# Side-chain swaps in a minibinder against a DUF4783 domain-containing protein

The target is a DUF4783 domain-containing protein from Cytophagales.

Target sequence: MNRIAKKCYTFFVALLFLTITLGNSSDSNTVEILKQSLQRGQAHQLSMLFDKQIELVIESETVDFPSVSANHAELILQSFFRKHPPRRFQYIYQGNTTKLRYSTGIYETQDQAFSVYVLMRQDAHRQLVINTLHVRKNK

Starting binder sequence: DDDDDDDDDDEDEIDETLQELLAFYRDFRSQVRRQGGDDILEFALELMKTDLQRMARRYARRHNSRRVRRIVRRFIRALDQ

Backbone model:
């Protein structure tokens, strides 16, 4: 098995991802931060992507706020991440229009999986921010 | 008419935005249908439809215009088809 060739292939694949994201570097950065925050259970990092107020639903925790402040949402998500530490997060759908991005991903813990649904909108400064975050336990 | 402003441009922009959103929704729905109607993605479709309808209704509330209300009504019906 040629380990040097595998490392070069992995590096080239990663480089291709960089070229694909060059045209939307701000949006791509936000999408990666969202992925890392969920994958690592980092409520504060995730909350930096929030709008001033968001819709937050976490069905397993009976959380249903049509509008909640970013700071309050951070505390709620911190509790969720502590109760359900993530082992892996991956997107299964991403789509966007000029001003919106919808993302769906699977949040895996040691013994459960959750579906995470995220709506992002551009704010007045053309930055993508999370407007809606919905978490549903998989069957 | 001397009191004409840029309302027609705003209404056109709303119409174009909603047409883009409808096309986006229909494309996603087609993708989900081709994959056999996965439960997770079907729920994503339902959430998207709900969000799009709320967004469209907000346009109608913010713009006191018969044309915008008509545009929004047609959009909401199209999402339900």
């Amino acid at each position: 098995m040629n380990r040097i060739a595998k490392k070069c292939y992995t590096f080239f694949v990663a480089l291709l991802f960089l070229t694909i994201t060059l045209g939307n570097s701000s949006d791509s950065n936000t999408v990666e931060i969202l992925k890392q925050s969920l994958q690592r259970g980092q409520a504060h990092q995730l909350s930096m992507l929030f709008d001033k107020q968001i819709e937050l639903v976490i069905e397993s925790e009976t959380v249903d706020f049509p509008s909640v402040s970013a700071n309050h949402a951070e505390l709620i998500l911190q509790s969720f991440f502590r109760k359900h530490p993530p082992r892996r997060f991956q997107y299964i759908y991403q789509g966007n229009t000029t001003k919106l991005r919808y993302s769906t991903g699977i949040y895996e813990t040691q013994d459960q999986a959750f579906s995470v649904y995220v709506l992002m909108r551009q704010d007045a400064h053309r930055q993508l921010v999370i407007n809606t975050l919905h978490v549903r336990k998989n069957k | 008419d001397d009191d004409d402003d840029d309302d027609d441009d705003d209404e056109d922009e709303i119409d174009e935005t909603l047409q883009e959103l409808l096309a986006f929704y229909r494309d996603f729905r087609s993708q989900v249908r081709r994959q056999g109607g996965d439960d997770i993605l079907e729920f994503a479709l339902e959430l998207m439809k709900t969000d799009l309808q709320r967004m469209a209704r907000r346009y109608a509330r913010r713009h006191n215009s018969r044309r915008v209300r008509r545009i929004v009504r047609r959009f909401i019906r199209a999402l339900d088809q």

All structures and outcomes here come from computed predictions of the interface, not from measurements.

## Glu20Gln + Phe43Trp

With Glu20Gln + Phe43Trp, the binder is predicted to hold the target less firmly than the starting design, our initial baseline. In binder helix 1, Gln20 keeps a hydrogen bond to target Thr98 but loses the bond to its backbone and the packing against Thr97. In helix 2, the larger Trp43 ring adds target Ser115 and Val116 to phenylalanine's partners, Tyr117, His134 and Arg136. Binder Ile40 and Ala44, however, lose touch with target Tyr117.

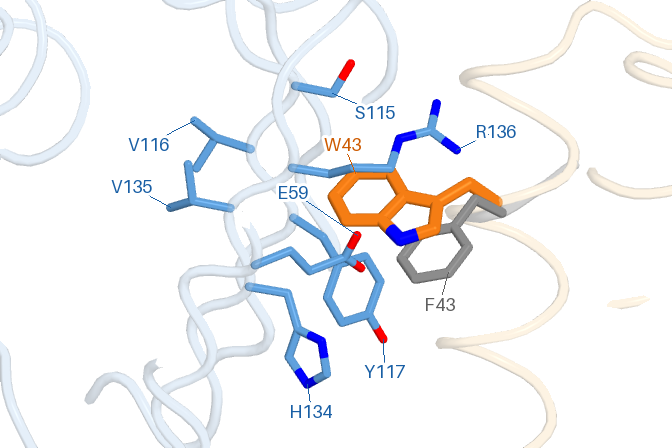
Phe43Trp near target Ser115, Val116, Tyr117, His134 and Arg136, with the old side chain gray, the new one orange and target residues blue. Dashes in these pictures mark polar contacts in a single prediction; the text goes by what most predictions agree on, which may be fewer bonds.

## Leu41Gln + Met48Tyr + Arg54Gln

Following these helix 2 swaps, predicted affinity decreases from the baseline. The binder adopts a different pose, with Tyr48 reaching beyond target Tyr102 to Tyr93, Thr104 and Tyr117. Polar Gln41 abandons leucine's greasy contact with target Ile92, and neutral Gln54 trades a salt bridge to target Glu55 for a hydrogen bond to Arg136. These losses may outweigh the wider aromatic contact.

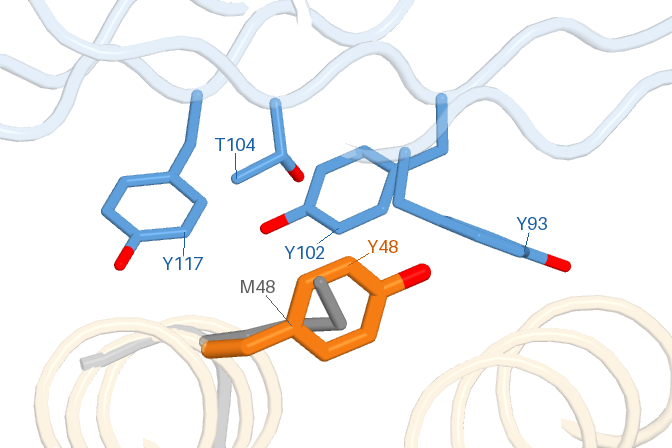
Met48Tyr among target Tyr93, Tyr102, Thr104 and Tyr117.

## Phe43Trp + Thr50Arg

Under Phe43Trp + Thr50Arg, modelled binding is essentially unaffected. Trp43 again spreads across the target's strands. Binder Thr50 has no stable partner, whereas the long, positive Arg50 forms a salt bridge with target Glu55 and a hydrogen bond to His134. Binder Ile40 and Ala44 again release target Tyr117, perhaps offsetting the gains, and the baseline stays.

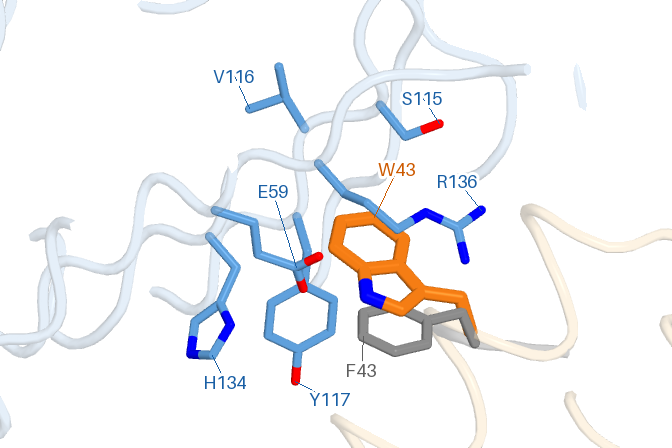
Phe43Trp beside target Ser115, Val116, Tyr117, His134 and Arg136.

## Glu20Gln + Phe28Leu

Set against the baseline, this candidate is at a large disadvantage in predicted binding. It has no reliable pose, so its contacts are unknown. In the baseline, binder Phe28 rests against target Tyr93. Since Glu20Gln cost less in the first candidate, losing this aromatic ring is a reasonable suspect.

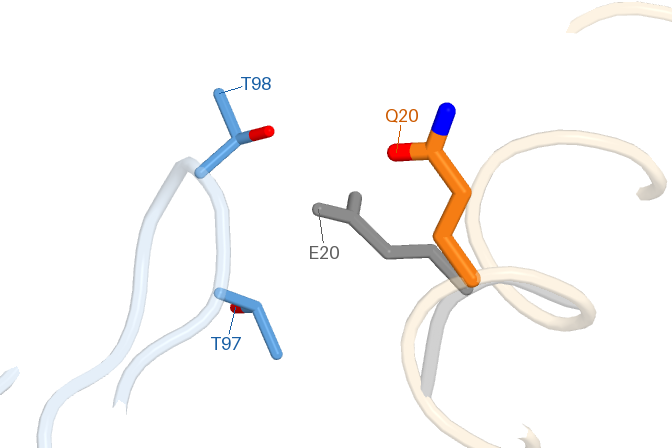
Glu20Gln overlaid on the baseline pose, near target Thr97 and Thr98.

## Ile40Arg + Asp51Ser

The model says Ile40Arg + Asp51Ser leaves the interface about as strong as before. In a shifted pose, Arg40 touches target Ile106 instead of Ile92 and Tyr117. Small, polar Ser51 leaves target Leu119 for Tyr117 and a hydrogen bond to His134. The exchanges appear to balance, and neither swap is kept.

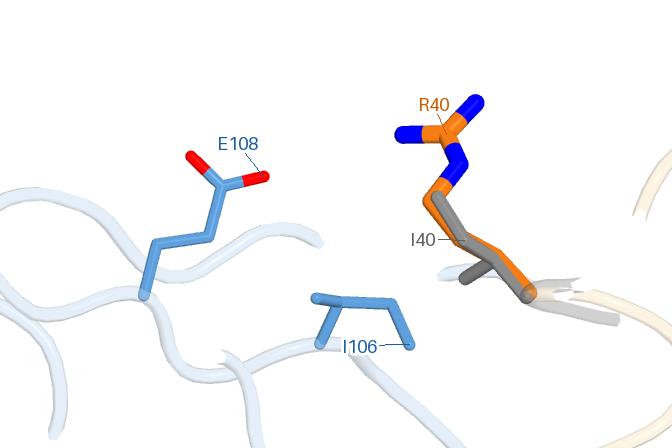
Ile40Arg near target Ile106 and Glu108.

## Leu41Val + Met48Glu + Met55Phe

With these swaps, the binder is expected to hold the target far less firmly. The shorter Val41 no longer reaches target Ile92, and Phe55 leaves target Leu100 and only grazes Asn131 as the pose shifts. Glu48 hydrogen-bonds to target Tyr102, but placing a charge among aromatic rings may cost more in lost hydration than that bond repays.

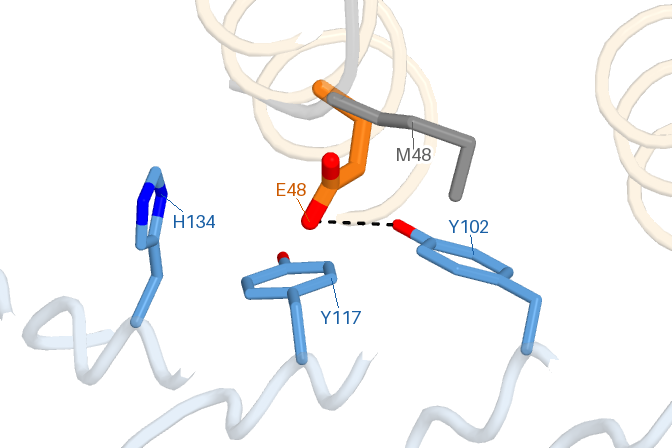
Met48Glu near target Tyr102, Tyr117 and His134.

## Glu20Ser + Phe24Ile

Predicted affinity falls sharply following Glu20Ser + Phe24Ile. Ser20 touches target Thr97 but lacks glutamate's hydrogen bonds to Thr98, probably for want of reach. Branched Ile24 keeps phenylalanine's contacts with target Gly95, Asn96, Thr97 and Tyr102 and adds Tyr93. Even so, the binder moves, and its Leu21 loses target Thr97.

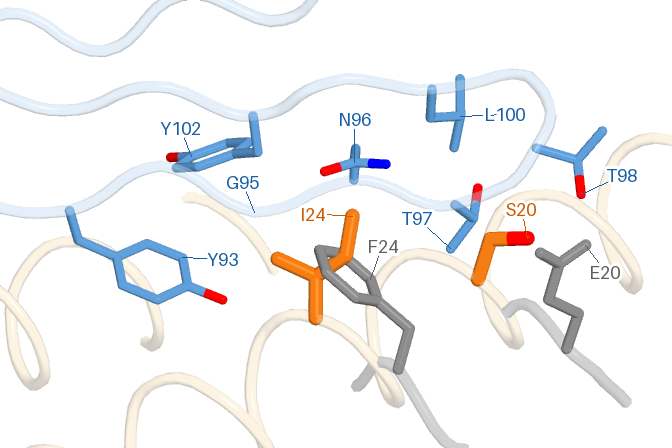
Phe24Ile and Glu20Ser beside target Tyr93, Gly95, Asn96, Thr97, Thr98 and Tyr102.

## Leu21His + Phe28Leu + Asp39Lys

Under these swaps, computed binding is much worse, and no dependable pose emerges. In the baseline, binder Leu21 touches target Thr97, while binder Asp39 lies at the edge of target Arg136, which could repel a lysine. Both candidates carrying Phe28Leu now lack a settled pose, although that swap never appears alone.

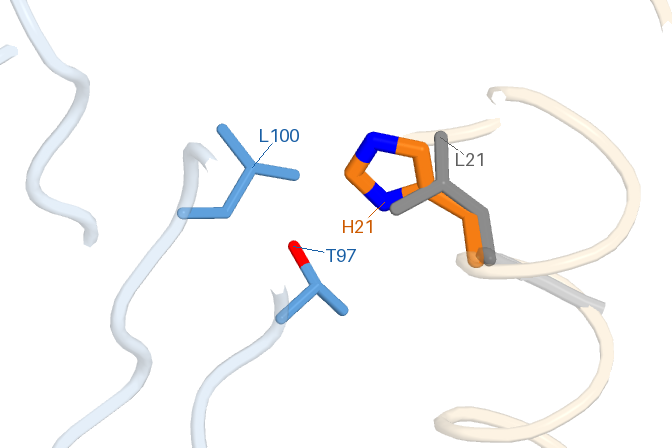
Leu21His overlaid on the baseline pose, near target Thr97 and Leu100.

## Phe24Leu + Phe43Trp

Between this candidate and the baseline, the predicted binding advantage goes to the candidate. Leu24 preserves the packing against target Gly95, Asn96, Thr97 and Tyr102, so that patch evidently needs no aromatic ring. Trp43 makes its broader contact, binder Asp39 gains a salt bridge to target Arg136, and binder Met48 reaches target Tyr93.

Trp43 brought no net gain with its earlier partners, so the smaller leucine may help both helices settle together. The pair becomes the new baseline.

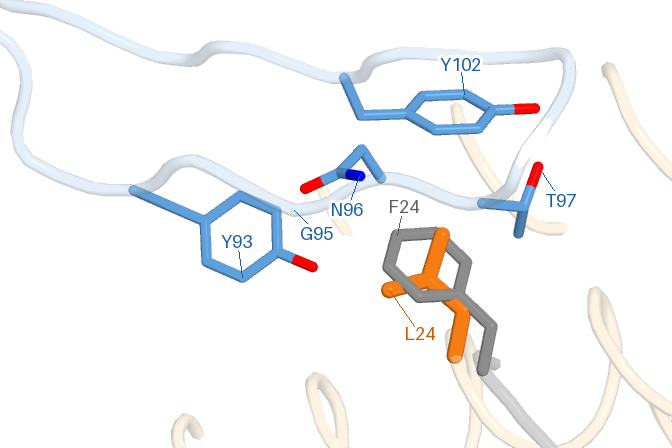
Phe24Leu against target Tyr93, Gly95, Asn96, Thr97 and Tyr102.

## Glu20Ala + Leu21Ile + Leu47Phe

The model says these swaps greatly weaken the interface. Ala20 has no polar side chain to bond with target Thr98, and Ile21 keeps target Leu100 but loses Thr97. Phe47 adds bulk against leucine's existing partners, target Tyr117 and His134. The pose shifts, separating binder Met48 from target Tyr93 and binder Met55 from target Leu100.

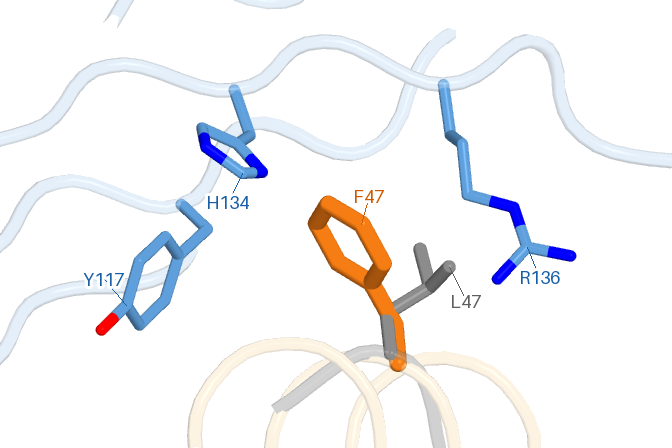
Leu47Phe near target Tyr117, His134 and Arg136.

## Leu21Ser + Asp51Val + Leu52Val

With these swaps, the binder's predicted hold on the target is much looser. Ser21 only brushes target Thr97 and Leu100, though Val52 packs more closely against target Tyr102. Val51 removes an acid from beside target Glu55, which looks helpful, but it cannot make aspartate's hydrogen bond to target Tyr117. That bond may be worth the nearby like charge.

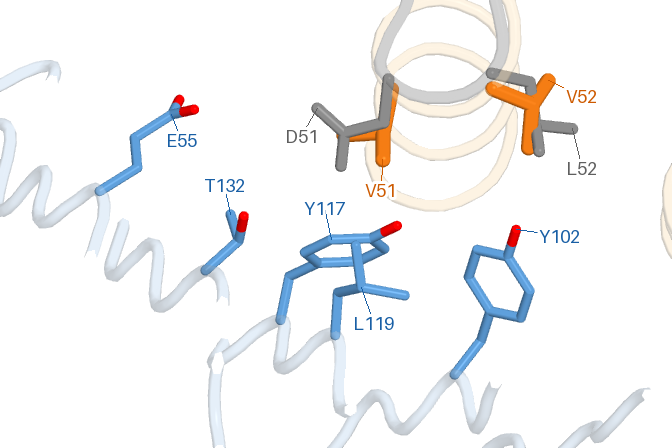
Asp51Val and Leu52Val near target Glu55, Tyr102, Tyr117 and Leu119.

## Glu20Gln + Leu21Gly + Thr50Arg

Following these swaps, predicted affinity increases over the baseline. This time Gln20 retains the packing against target Thr97 and both the side-chain and backbone bonds to Thr98. Gly21 gives up nearly all contact, while Arg50 again engages target Glu55 and His134. Binder Leu52 now packs against target Tyr102, and the backbone of binder Leu47 bonds to target Tyr117.

Removing bulk at position 21 may let the binder sit closer, but no swap can take sole credit. All three enter the baseline.

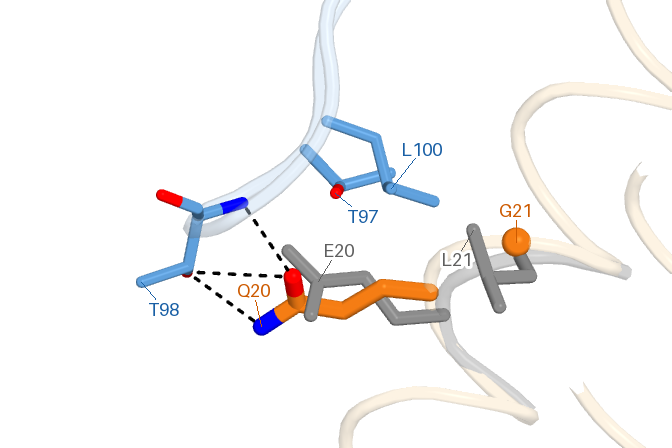
Glu20Gln and Leu21Gly beside target Thr97, Thr98 and Leu100.

## Ala44Glu + Asp51Tyr + Met55Tyr

Modelled binding is far worse under these swaps. Glu44 hydrogen-bonds to target Thr104 and Ser115, but Tyr51 loses aspartate's bond to target Tyr117, and Tyr55 moves from target Leu100 to Leu119. Each new side chain is larger and may push helix 2 out of place. In the shifted pose, binder Gln20 also releases target Thr98.

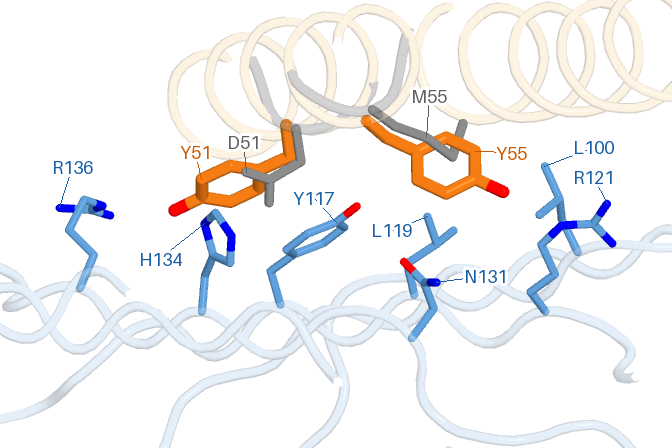
Asp51Tyr and Met55Tyr near target Leu100, Tyr117, Leu119 and His134.

## Ala44Val + Asp51Glu

In predicted binding, the baseline has a large advantage over Ala44Val + Asp51Glu. The longer Glu51 remains near the negative target Glu55 yet loses the bond to Tyr117. Val44 adds target Tyr117 to its Thr104 contact, but binder Ile40 and Leu41 both lose target Ile92. Even modest extra bulk at 44 may lift this end of the helix.

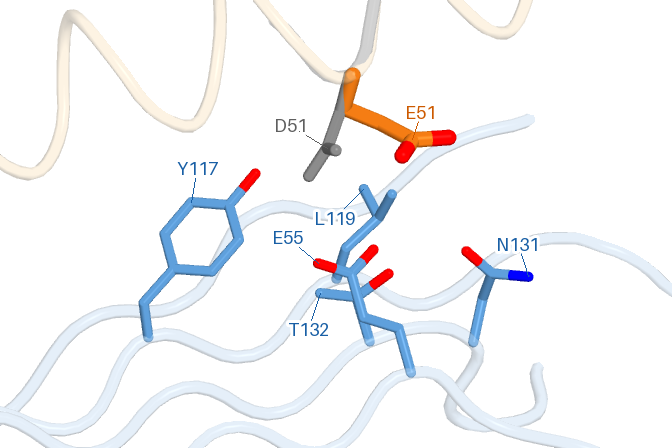
Asp51Glu near target Glu55, Tyr117 and Leu119.

## Asp9Glu + Gln31Ile + Ala44Asn

The model says these swaps weaken the interface. Glu9, in a binder loop, touches target Lys99 without aspartate's salt bridge, and binder Glu13 loses its own bridge to that lysine. Ile31 improves on glutamine's glancing contact with target Tyr93. Asn44 still meets target Thr104, but binder Ile40 loses target Ile92, again suggesting crowding.

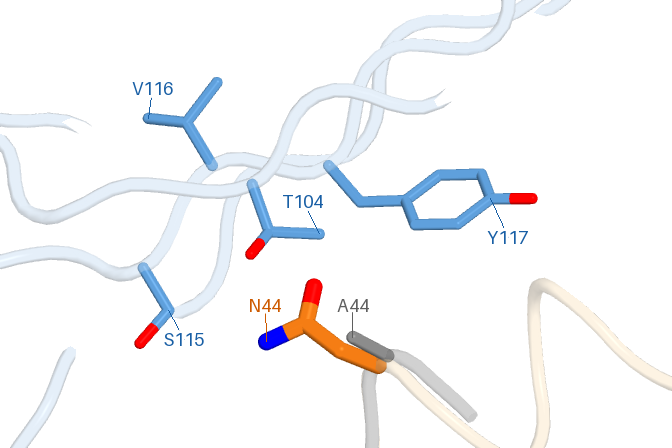
Ala44Asn beside target Thr104, Ser115, Val116 and Tyr117.

## Gln20Met + Leu24Arg + Phe28Lys

With these helix 1 swaps, the binder is predicted to hold the target far less firmly, and its placement is uncertain. Methionine lacks the amide with which binder Gln20 bonds to target Thr98. Arg24 and Lys28 put charges where hydrophobic side chains covered target Tyr102 and Tyr93. Any of these could be costly.

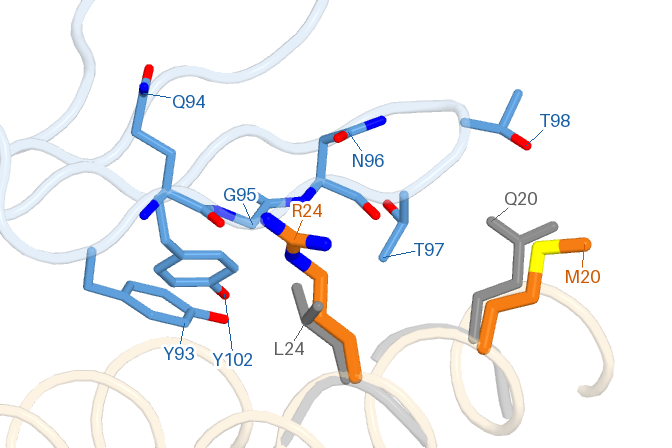
Leu24Arg and Gln20Met overlaid on the baseline pose, near target Gly95, Asn96, Thr97, Thr98 and Tyr102.

## Asp9Trp + Asp39His

Expected affinity is roughly maintained following Asp9Trp + Asp39His. Trp9 lies against target Lys99 in place of a salt bridge, and His39 keeps only faint contact with target Arg136, losing another bridge. These charge pairs seem dispensable, perhaps because water competes for them. The baseline is unchanged.

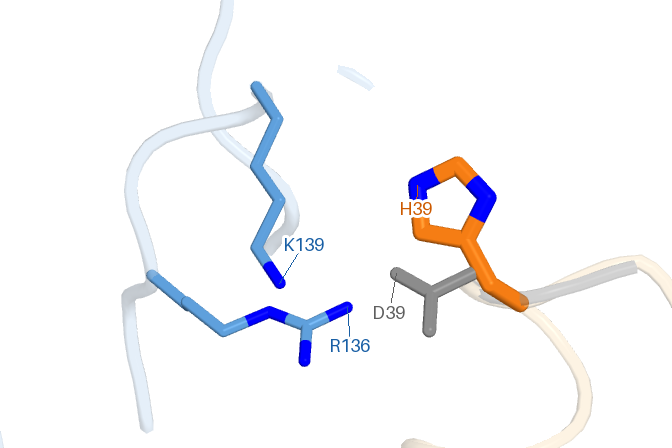
Asp39His near target Arg136 and Lys139.

## Leu24Tyr + Leu41Thr + Asp51Ala

Under these swaps, predicted binding is much worse. Tyr24 adds a hydrogen bond to target Tyr93, but the shorter Thr41 loses target Ile92. Ala51 touches target Leu119 and Thr132 and cannot bond to Tyr117. As the pose shifts, the backbones of binder Leu47 and Met48 release that tyrosine too, suggesting that these bonds depend on one another.

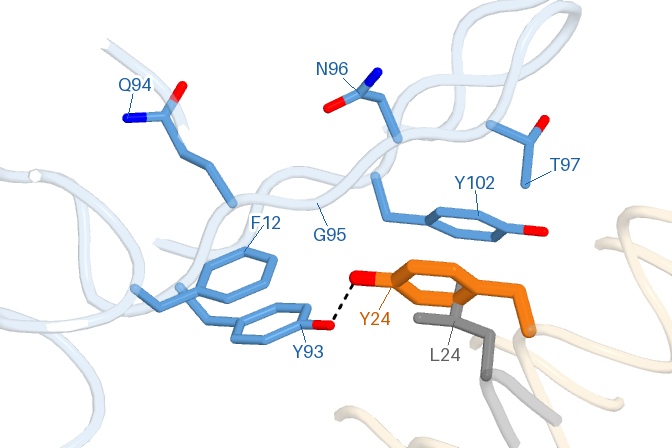
Leu24Tyr beside target Tyr93, Gly95, Asn96, Thr97 and Tyr102.

## Glu13Lys + Ile40Arg + Asp51Ala

Compared with this candidate, the baseline holds a wide lead in computed binding. Lys13 replaces a salt bridge to target Lys99 with a like charge and scarcely touches it. Arg40 keeps target Ile106 but loses Ile92, and Ala51 exchanges target Tyr117 and Leu119 for Thr132 in a shifted pose. Arg40 was tolerated alongside Ser51, but here both its partners and the baseline differ.

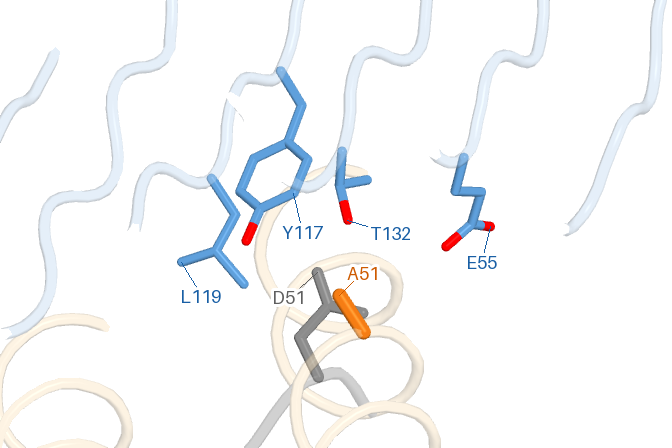
Asp51Ala near target Glu55, Tyr117, Leu119 and Thr132.

## What this target wants from a binder

The best design carries Glu20Gln + Leu21Gly + Phe24Leu + Phe43Trp + Thr50Arg. Its interface is modelled with confidence, and it is predicted to bind better than the starting design.

Final binder sequence: DDDDDDDDDDEDEIDETLQQGLALYRDFRSQVRRQGGDDILEWALELMKRDLQRMARRYARRHNSRRVRRIVRRFIRALDQ

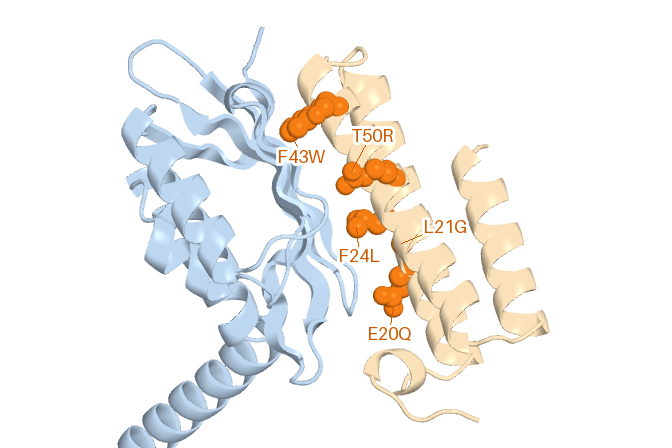
The final complex, with the target pale blue, the binder pale orange and side chains that differ from the start as orange spheres.

Because the swaps come in groups, preferences at single positions are inferences. On binder helix 1, the predictions favor glutamine or glutamate at 20, long and polar enough to bond with target Thr98. They favor leucine at 24 against target Gly95 to Thr97 and Tyr102, and phenylalanine at 28 against target Tyr93. Glycine suits position 21 in the final combination, although serine's poor showing warns that smallness alone is no guarantee.

On helix 2, they favor hydrophobic Ile40 and Leu41 over target Ile92, a broad Trp43 across target Tyr117, His134 and Arg136, and a small Ala44 against target Thr104. Leu47, Met48 and Asp51 surround target Tyr117 with hydrogen bonds, the first two through their backbones. Arg50 and Arg54 complement target Glu55, while flexible Met55 covers target Leu100.

The predictions argue against enlarging 44, shortening 41, putting rings at 55 or bringing charges into 24, 28 and 48. Asp51 is best kept despite the acid nearby, as only serine was tolerated there, and only in the starting design. The salt bridges from binder positions 9 and 39 look more negotiable. Overall, the predictions favor side chains that keep both helices seated over those that add a local contact while displacing the rest.